# Side-chain replacements in an antibody Fv against AlpA

The target is AlpA, a putative DNA-binding transcriptional regulator from Alteromonadales. The site considered here is a largely helical surface, flanked by loops, that mixes small and aliphatic side chains with a few charged ones.

Target sequence: MNHTEHHIPAIQLATQDLQIIRKPQALKMLGISKSNFHIKINEGLLPAGINLGANSVGYFKHELTAVIIAMATSKTQEEIKNLVKGLLEQRHNLLG

Starting Fv: VH: QITLKESGPTLVKPTQTLTLTCTFSGFSLDNPKIGVSWIRQPPGKALEWLASIYDGNLIYYNPSLKSRLTVTKDTSKNQVVLTMTNMDPVDTATYYCARANVSSLDYWGQGTLVTVSS VL: DIQMTQSPSSLSTSVGDRVTITCRASQDIRNYLAWYQQKPGKAPKLLIYDASKLQSGVASRFSGSGSGTDFTFTISSLQPEDVATYFCQQSRSFLSTFGQGTKLEIK

Computed backbone of the complex, before any changes:
Amino acid sequence: MNHTEHHIPAIQLATQDLQIIRKPQALKMLGISKSNFHIKINEGLLPAGINLGANSVGYFKHELTAVIIAMATSKTQEEIKNLVKGLLEQRHNLLG
Amino acid sequence: QITLKESGPTLVKPTQTLTLTCTFSGFSLDNPKIGVSWIRQPPGKALEWLASIYDGNLIYYNPSLKSRLTVTKDTSKNQVVLTMTNMDPVDTATYYCARANVSSLDYWGQGTLVTVSS
Amino acid sequence: DIQMTQSPSSLSTSVGDRVTITCRASQDIRNYLAWYQQKPGKAPKLLIYDASKLQSGVASRFSGSGSGTDFTFTISSLQPEDVATYFCQQSRSFLSTFGQGTKLEIK
Repeated sequence: MNHTEHHIPAIQLATQDLQIIRKPQALKMLGISKSNFHIKINEGLLPAGINLGANSVGYFKHELTAVIIAMATSKTQEEIKNLVKGLLEQRHNLLG
Repeated sequence: QITLKESGPTLVKPTQTLTLTCTFSGFSLDNPKIGVSWIRQPPGKALEWLASIYDGNLIYYNPSLKSRLTVTKDTSKNQVVLTMTNMDPVDTATYYCARANVSSLDYWGQGTLVTVSS
Repeated sequence: DIQMTQSPSSLSTSVGDRVTITCRASQDIRNYLAWYQQKPGKAPKLLIYDASKLQSGVASRFSGSGSGTDFTFTISSLQPEDVATYFCQQSRSFLSTFGQGTKLEIK
């Protein structure tokens, strides 16, 4: 029987107004370097950006907030990866 | 000094929509680790968590109630608003707002009793 | 949905006694547990967070322990002002649930 490791489901997440921020604000919010930001995205520890058109990339502020809270509650890397997977899956419901 | 206070109607008729406002001071919702939660307590019964809102409009709802709940914030007024549709007498409770420090509720409002009755 | 079961549902004991209240989670919640005190007609007050950490300004006679599914709240020496209902709260998945409460009285 497969036991699911702890993960933070996004199942009760509902957003009235989506807030999209650009990389400089995302880096300030997270308190990390640009290179570390991209490393964490590649490792699945931060949600990848969204295409805003014309080579513009943005980030959902609520997704970054969720990851910050997970880090502040000492979630493991596997738990954070599962959270990020859930956030990305939830985008299909938001972006329609 | 951190304070929260609930305001809104104390009597609501069945089927009506309840709107409650939490006005807070001494903190802001632009810190991603800080949120506001809504909790209710029917007379003599356990606490029931309703919703939490964090920076970026990250909102979590109690799944048994999510179709009836909406939470919004106005950071310029230090307010969070709860809306609960289709009220029923079983929804009679004291409604609290509280500051979430990450996930624990470290400061609470005094609560407001909402009675749902014909 | 994670259910929290408290025991006992009520407790009557003497000033100076050690009080023990337990919460059991229906699934593993690691240490994502808080304890609250609620006096009649008042809002709850946070006593313990992260299962064992004492909230600032809370008396040291209160303590918490446990992890996983079984958690214990202790008052080392009961005082008259400790008459209240005590609740546990889990918050592992951001979906919070509370125990049904333990009413503590003095004989």

Numbering is sequential along each chain. Antibody residues are marked heavy or light, and all others belong to the target. All structures and binding changes are computed predictions, not measurements. Each mutant is made from and compared with the reference, the best design so far, which is initially the starting Fv.

## 1. Heavy P32L/D55Y

Heavy P32L/D55Y is predicted to impair binding severely. In the reference, heavy Pro32 in CDR-H1 rests against Thr65 and Ile68, while heavy Asp55 in CDR-H2 forms a salt bridge with Lys61 and a backbone hydrogen bond to Thr65. The mutant cannot be placed reliably on the target. Two larger side chains may crowd this helix, but their effects cannot be separated.

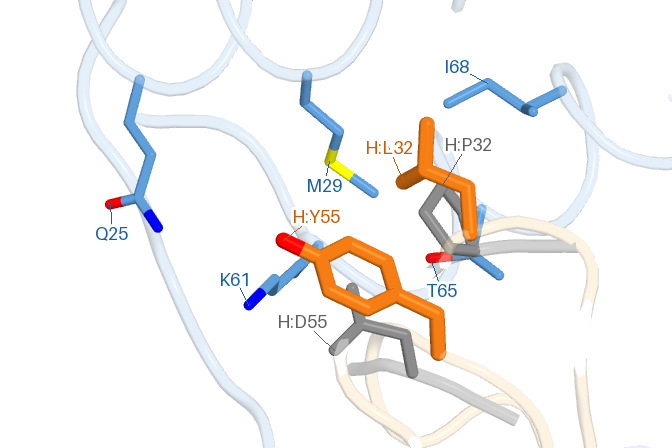
Heavy P32L/D55Y overlaid on the reference pose near Lys61, Thr65 and Ile68, with old side chains gray, new ones orange and target residues blue. These views use one predicted model apiece and draw its polar contacts as dashes; the description keeps to bonds found in a majority of the models.

## 2. Heavy D55L/Y61N

The predicted effect of heavy D55L/Y61N is strongly negative. Leucine puts a branched hydrocarbon where heavy Asp55 meets Lys61, and asparagine replaces heavy Tyr61, which only grazes Gln12. No dependable binding mode emerges, and either replacement could be responsible.

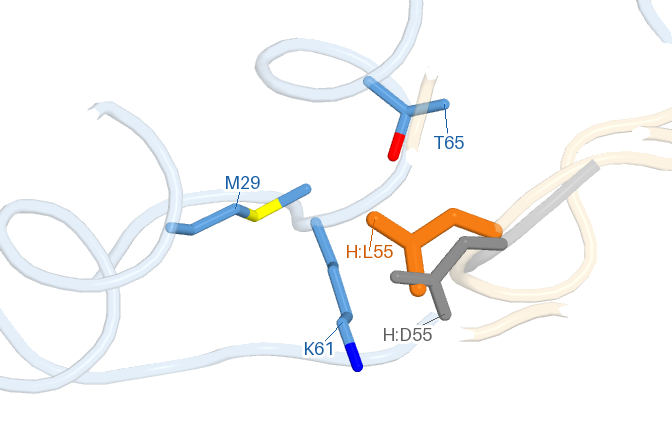
Heavy D55L overlaid on the reference pose, beside Met29, Lys61 and Thr65.

## 3. Heavy Y54F/V102W

Heavy Y54F/V102W is expected to be a much weaker binder. Heavy Tyr54 lies against Ile69 in the reference, and heavy Val102 in CDR-H3 covers Ala72 and Thr73. The mutant's placement is uncertain. Tryptophan may be too large to sit so close to the helix, although loss of the tyrosine hydroxyl could also matter.

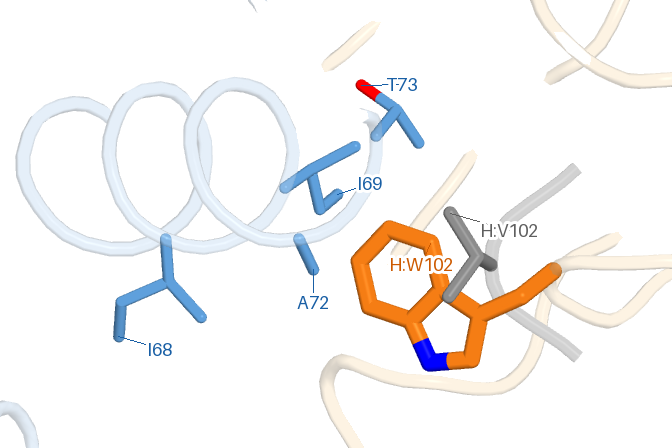
Heavy V102W with Ile68, Ile69, Ala72 and Thr73.

## 4. Heavy L58V

Heavy L58V is predicted to be highly deleterious. The leucine extends from CDR-H2 to a patch formed by Leu13, His62, Thr65 and Ala66, and with valine the complex is no longer well defined. Valine is also hydrophobic, but it is shorter and branches nearer the backbone, so reach and shape probably matter here.

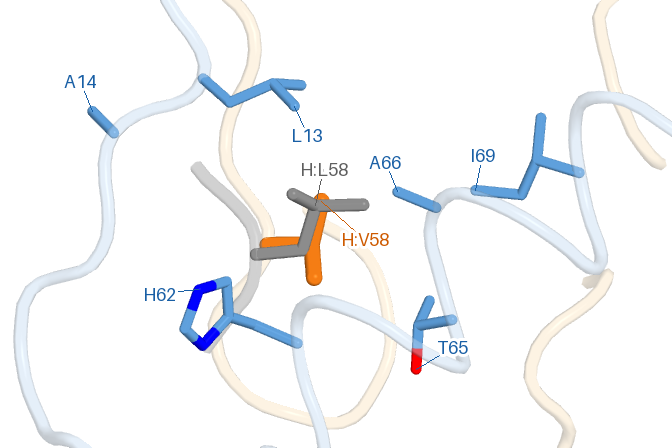
Heavy L58V among Leu13, His62, Thr65 and Ala66.

## 5. Heavy N57T

Predicted affinity is lower for heavy N57T. In CDR-H2, heavy Asn57 hydrogen-bonds to the backbone of Asp17. Threonine instead makes a backbone hydrogen bond to Thr15 and leans on Gln19 and His62. Nearby, heavy Asp55 exchanges its backbone bond to Thr65 for a side-chain bond and packing. The new contacts apparently do not compensate for the original polar arrangement.

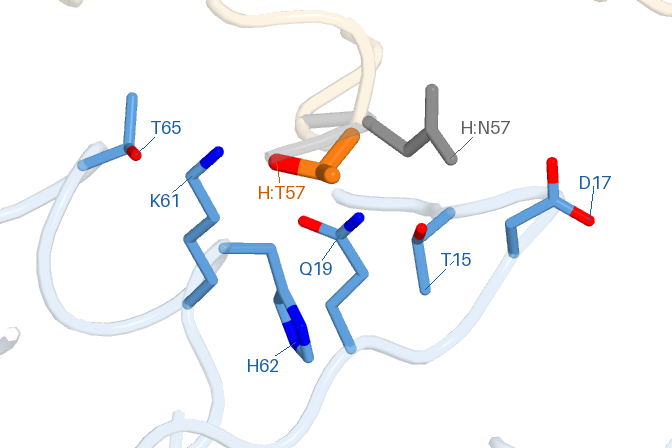
Heavy N57T with Thr15, Asp17, Gln19 and His62.

## 6. Heavy G56L

Heavy G56L is predicted to impair binding greatly. Heavy Gly56 sits within glancing distance of Gln19, Lys61, His62 and Thr65, and the leucine mutant finds no convincing orientation. There may be no room for a large side chain, or CDR-H2 may need a backbone conformation that glycine adopts most easily.

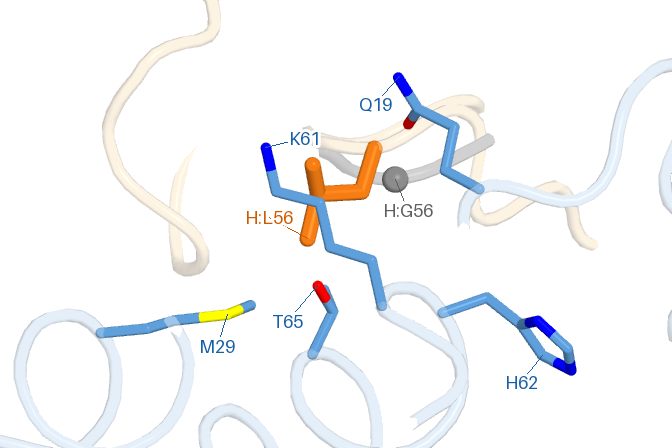
Heavy G56L overlaid on the reference pose, near Gln19, Lys61, His62 and Thr65.

## 7. Heavy N57L

For heavy N57L, predicted affinity is far lower. Leucine resembles asparagine in size, but its side chain cannot hydrogen-bond to the Asp17 backbone, and no reliable complex is obtained. Together with the threonine mutant, this suggests that the position needs both polarity and a particular geometry.

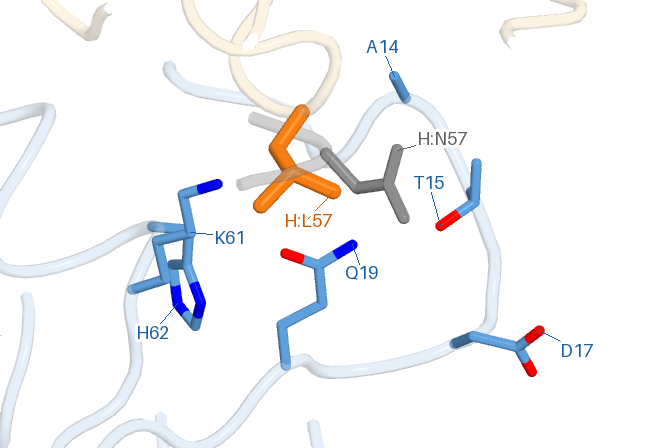
Heavy N57L with Thr15, Asp17, Gln19 and His62.

## 8. Light Y32K

Light Y32K is predicted to improve binding and becomes the reference. In CDR-L1, light Tyr32 lies against Thr73 and Lys75, hydrogen-bonding to the Thr73 backbone and to Lys75. Lysine keeps only the packing against Thr73, while light Arg92 gains contact with Lys75. These contacts do not readily explain the gain. One possibility is that a positive charge suits the end of the target helix, where backbone carbonyls are exposed.

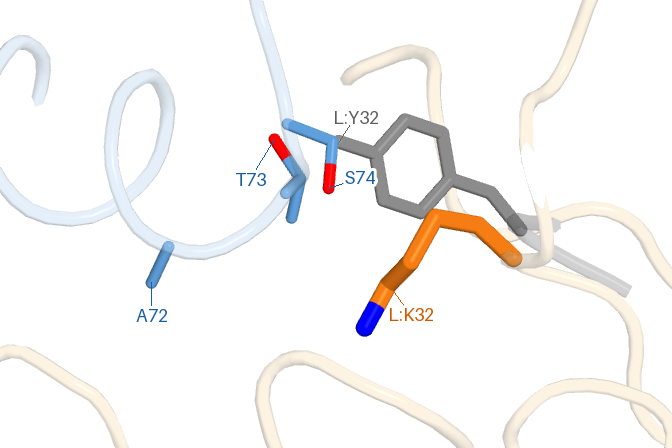
Light Y32K near Ala72, Thr73 and Ser74, with the earlier binder overlaid on the new pose.

## 9. Heavy P32V

Heavy P32V is expected to be a weaker binder than the new reference. Proline and valine both touch Met29, Thr65 and Ile68, so a change of partners is not the explanation. The proline ring restricts the backbone and may help hold CDR-H1 in shape.

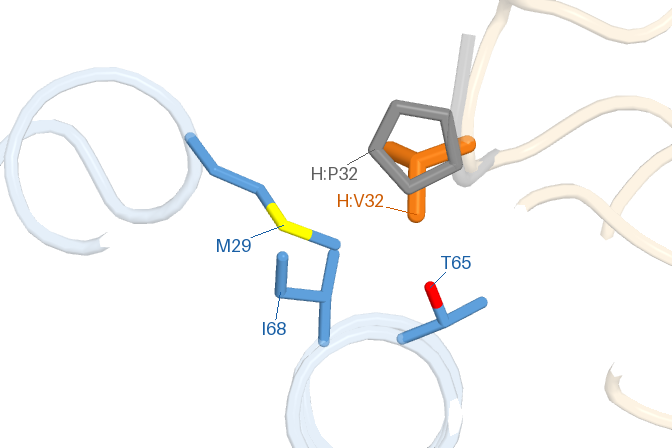
Heavy P32V beside Met29, Thr65 and Ile68.

## 10. Heavy Y54Q/light S93I

Heavy Y54Q/light S93I is predicted to be strongly deleterious. Glutamine loses the tyrosine's hold on Ile69, while light residue 93 in CDR-L3 goes from brushing Lys75 to resting on His7. The antibody shifts: heavy Pro32 and heavy Lys33 leave Ile68, and the salt bridge to Lys61 breaks. Heavy Pro32 and heavy Asp55 now meet Ile69, and heavy Asn57 bonds backbone to backbone with Ala14. Loss of the aromatic ring is a plausible cause, though this pair does not isolate it.

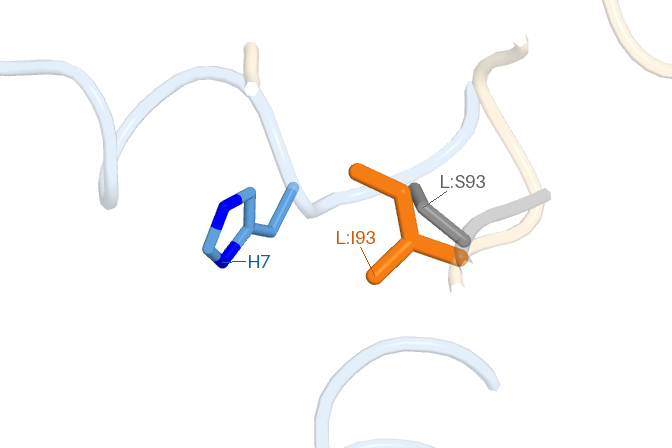
Light S93I near His7, with the earlier binder overlaid on the new pose.

## 11. Light R92S

Light R92S is predicted to be neutral, and the reference is unchanged. In CDR-L3, light Arg92 hydrogen-bonds to the Ser74 backbone, lies along Lys75 and pairs with Glu79. Serine retains only the bond from its own backbone to Lys75. Light Arg30, however, picks up a salt bridge with Glu79, which may offset the loss.

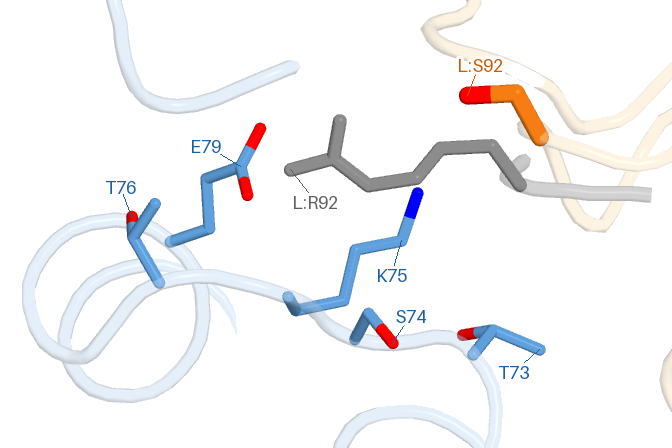
Light R92S with Ser74, Lys75 and Glu79.

## 12. Heavy S103L

The predicted effect of heavy S103L is positive, and the replacement is carried forward. The serine in CDR-H3 has no consistent partner, whereas leucine reaches Thr73. Light Lys32 also gains a hydrogen bond to the Ala72 backbone. A larger nonpolar side chain may help the two chains close around the end of the helix.

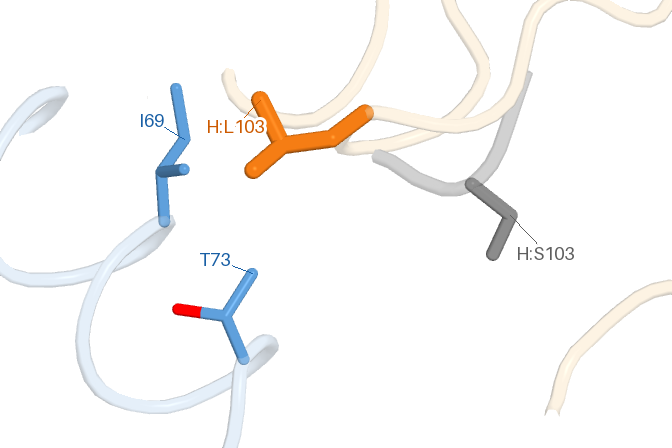
Heavy S103L beside Ile69 and Thr73.

## 13. Light R92Y/L95P

Light R92Y/L95P is predicted to be beneficial, and both replacements enter the reference. Light Arg92 pairs with Glu79 but also brings a positive charge close to Lys75. Tyrosine removes that charge, lies against Thr73 and Lys75, keeps the backbone bond to Lys75 and hydrogen-bonds to Glu79. The arginine's bonds to Thr73 and Ser74 are lost, as is the packing of heavy Leu103 against Thr73.

Light Leu95 only skims His7, and proline has no lasting contact there. Relief of repulsion and stiffening of CDR-L3 are both plausible, so neither replacement can take sole credit.

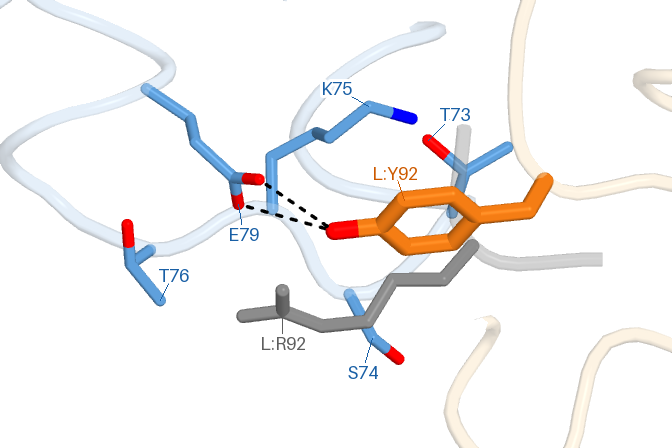
Light R92Y with Thr73, Ser74, Lys75 and Glu79.

## 14. Heavy K33L/light K32T

Heavy K33L/light K32T is predicted to impair binding. Heavy Lys33 spans Ile68 and Ala72, but leucine reaches only Ile68. Light Thr32 loses the lysine's bond to the Ala72 backbone and scarcely meets Thr73. Elsewhere, heavy Pro32 leaves Thr65, while heavy Tyr61 gains Ala14 and heavy Leu103 regains Thr73. Both new side chains may be too short, though their shares of the loss are unknown.

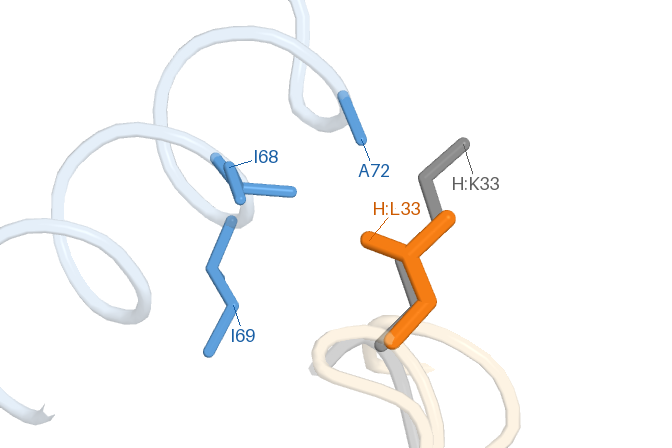
Heavy K33L beside Ile68, Ile69 and Ala72.

## 15. Heavy Y54N

With heavy Y54N, predicted affinity is much lower. Asparagine hardly reaches Ile69, against which the tyrosine rests. Heavy Asp55 also loses its backbone bond to Thr65 and light Tyr92 its contact with Thr73, although heavy Asn57 gains a hydrogen bond to Asp17. This single replacement supports the inference that a broad ring over Ile69 steadies the wider interface.

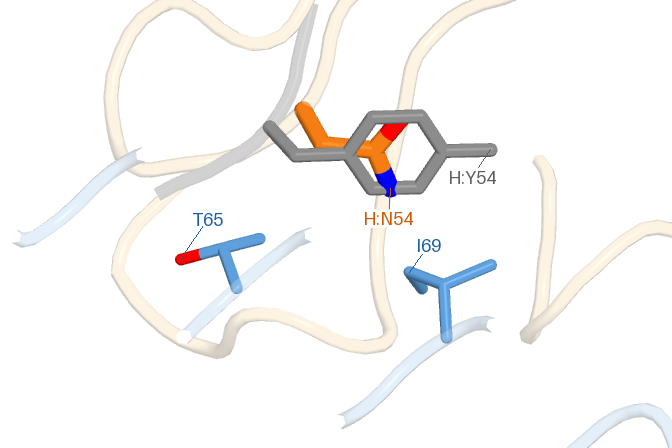
Heavy Y54N with Thr65 and Ile69.

## 16. Heavy L103I/light K32R

Heavy L103I/light K32R is predicted to leave binding about the same and is not retained. Isoleucine settles against Thr73, which heavy Leu103 now touches only lightly. Light Arg32 keeps the lysine's contact with Thr73 but lacks its bond to the Ala72 backbone. Both conservative replacements may be tolerated, or their effects may cancel.

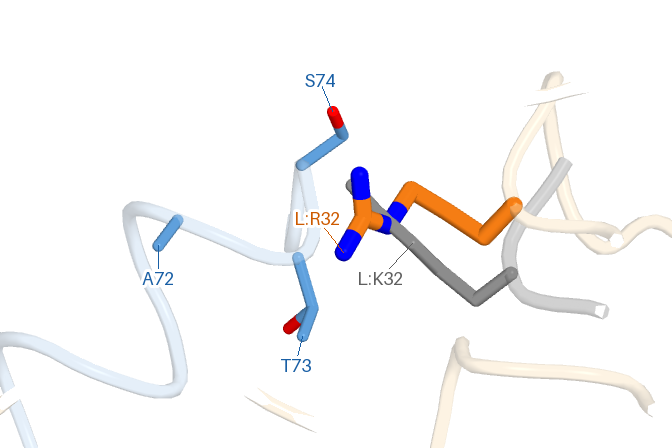
Light K32R near Ala72, Thr73 and Ser74.

## 17. Heavy I59Y

The predicted effect of heavy I59Y is negligible, so the reference stands. Heavy Ile59 in CDR-H2 grazes Gln12 and Leu13. Tyrosine also approaches Ala10, Ile11 and Asp17 but engages none of them firmly, suggesting that extra bulk at this edge offers little.

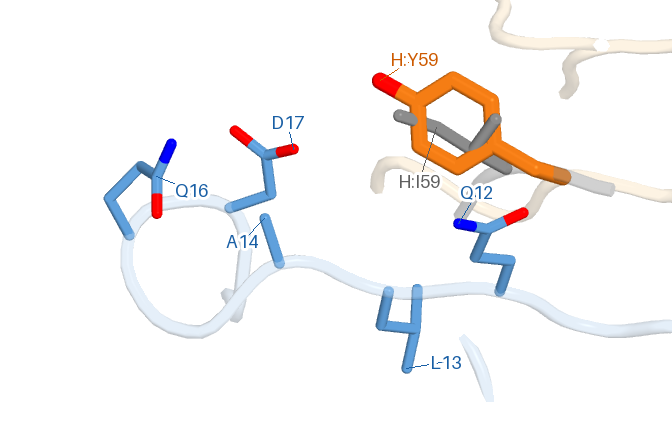
Heavy I59Y beside Gln12, Leu13 and Asp17.

## 18. Heavy D55S

Heavy D55S is predicted to be neutral, and aspartate stays in the reference. Serine gives up the salt bridge with Lys61 but preserves the backbone hydrogen bond to Thr65. The charge therefore appears dispensable. The predicted losses with tyrosine or leucine here more likely reflect their bulk, their hydrophobicity or the accompanying replacements.

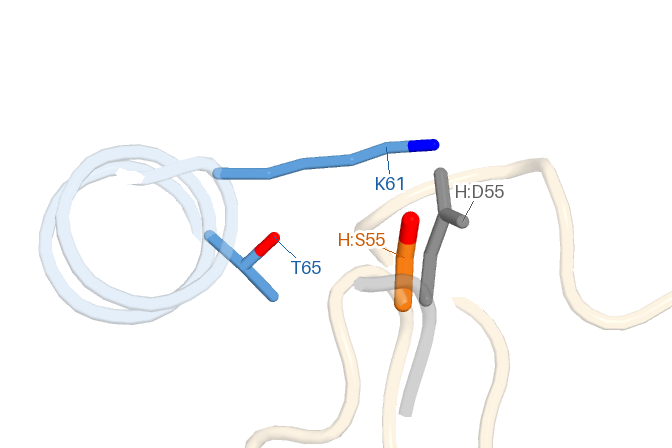
Heavy D55S with Lys61 and Thr65.

## What the predictions favor

The best design in the series is mutant 13, which carries heavy S103L and light Y32K/R92Y/L95P. Its predicted affinity is far higher than that of the starting Fv, and its interface is modelled with confidence.

Final Fv: VH: QITLKESGPTLVKPTQTLTLTCTFSGFSLDNPKIGVSWIRQPPGKALEWLASIYDGNLIYYNPSLKSRLTVTKDTSKNQVVLTMTNMDPVDTATYYCARANVLSLDYWGQGTLVTVSS VL: DIQMTQSPSSLSTSVGDRVTITCRASQDIRNKLAWYQQKPGKAPKLLIYDASKLQSGVASRFSGSGSGTDFTFTISSLQPEDVATYFCQQSYSFPSTFGQGTKLEIK

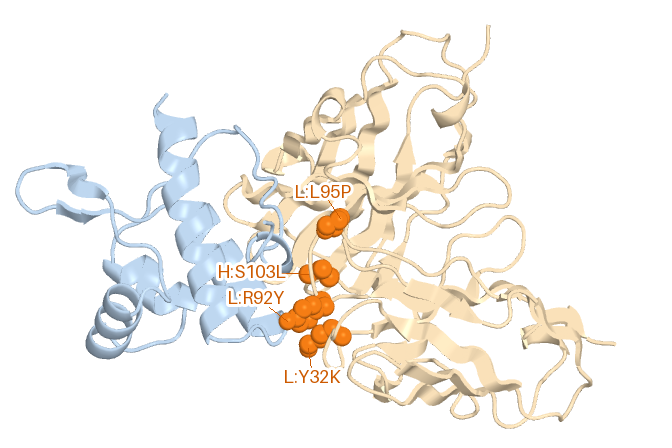
The final complex, with AlpA pale blue, the Fv pale orange and the side chains that differ from the start as orange spheres.

The predictions favor a heavy chain fitted closely to the helix that runs through Lys61 to Thr73. Single replacements support leucine at heavy 58 against His62, Thr65 and Ala66, tyrosine at heavy 54 over Ile69, and proline at heavy 32 beside Met29, Thr65 and Ile68. They also support glycine at heavy 56 and asparagine at heavy 57, which bonds to the Asp17 backbone. Heavy 103 does better with leucine than serine. Heavy 55 accepts a small polar residue with or without charge, and heavy 59 tolerates a larger ring.

Around the end of the helix and the following loop, the predictions favor a long, positively charged side chain at light 32. Tyrosine at light 92, facing Lys75 and Glu79, is favored in combination with proline at light 95.

The clearest changes to avoid are shortening heavy 58, removing the ring at heavy 54, adding bulk at heavy 56, and giving up the amide at heavy 57 or the proline at heavy 32. Paired replacements also argue, less directly, against large hydrophobic residues at heavy 55 or heavy 102, and against shortening the lysines at heavy 33 and light 32.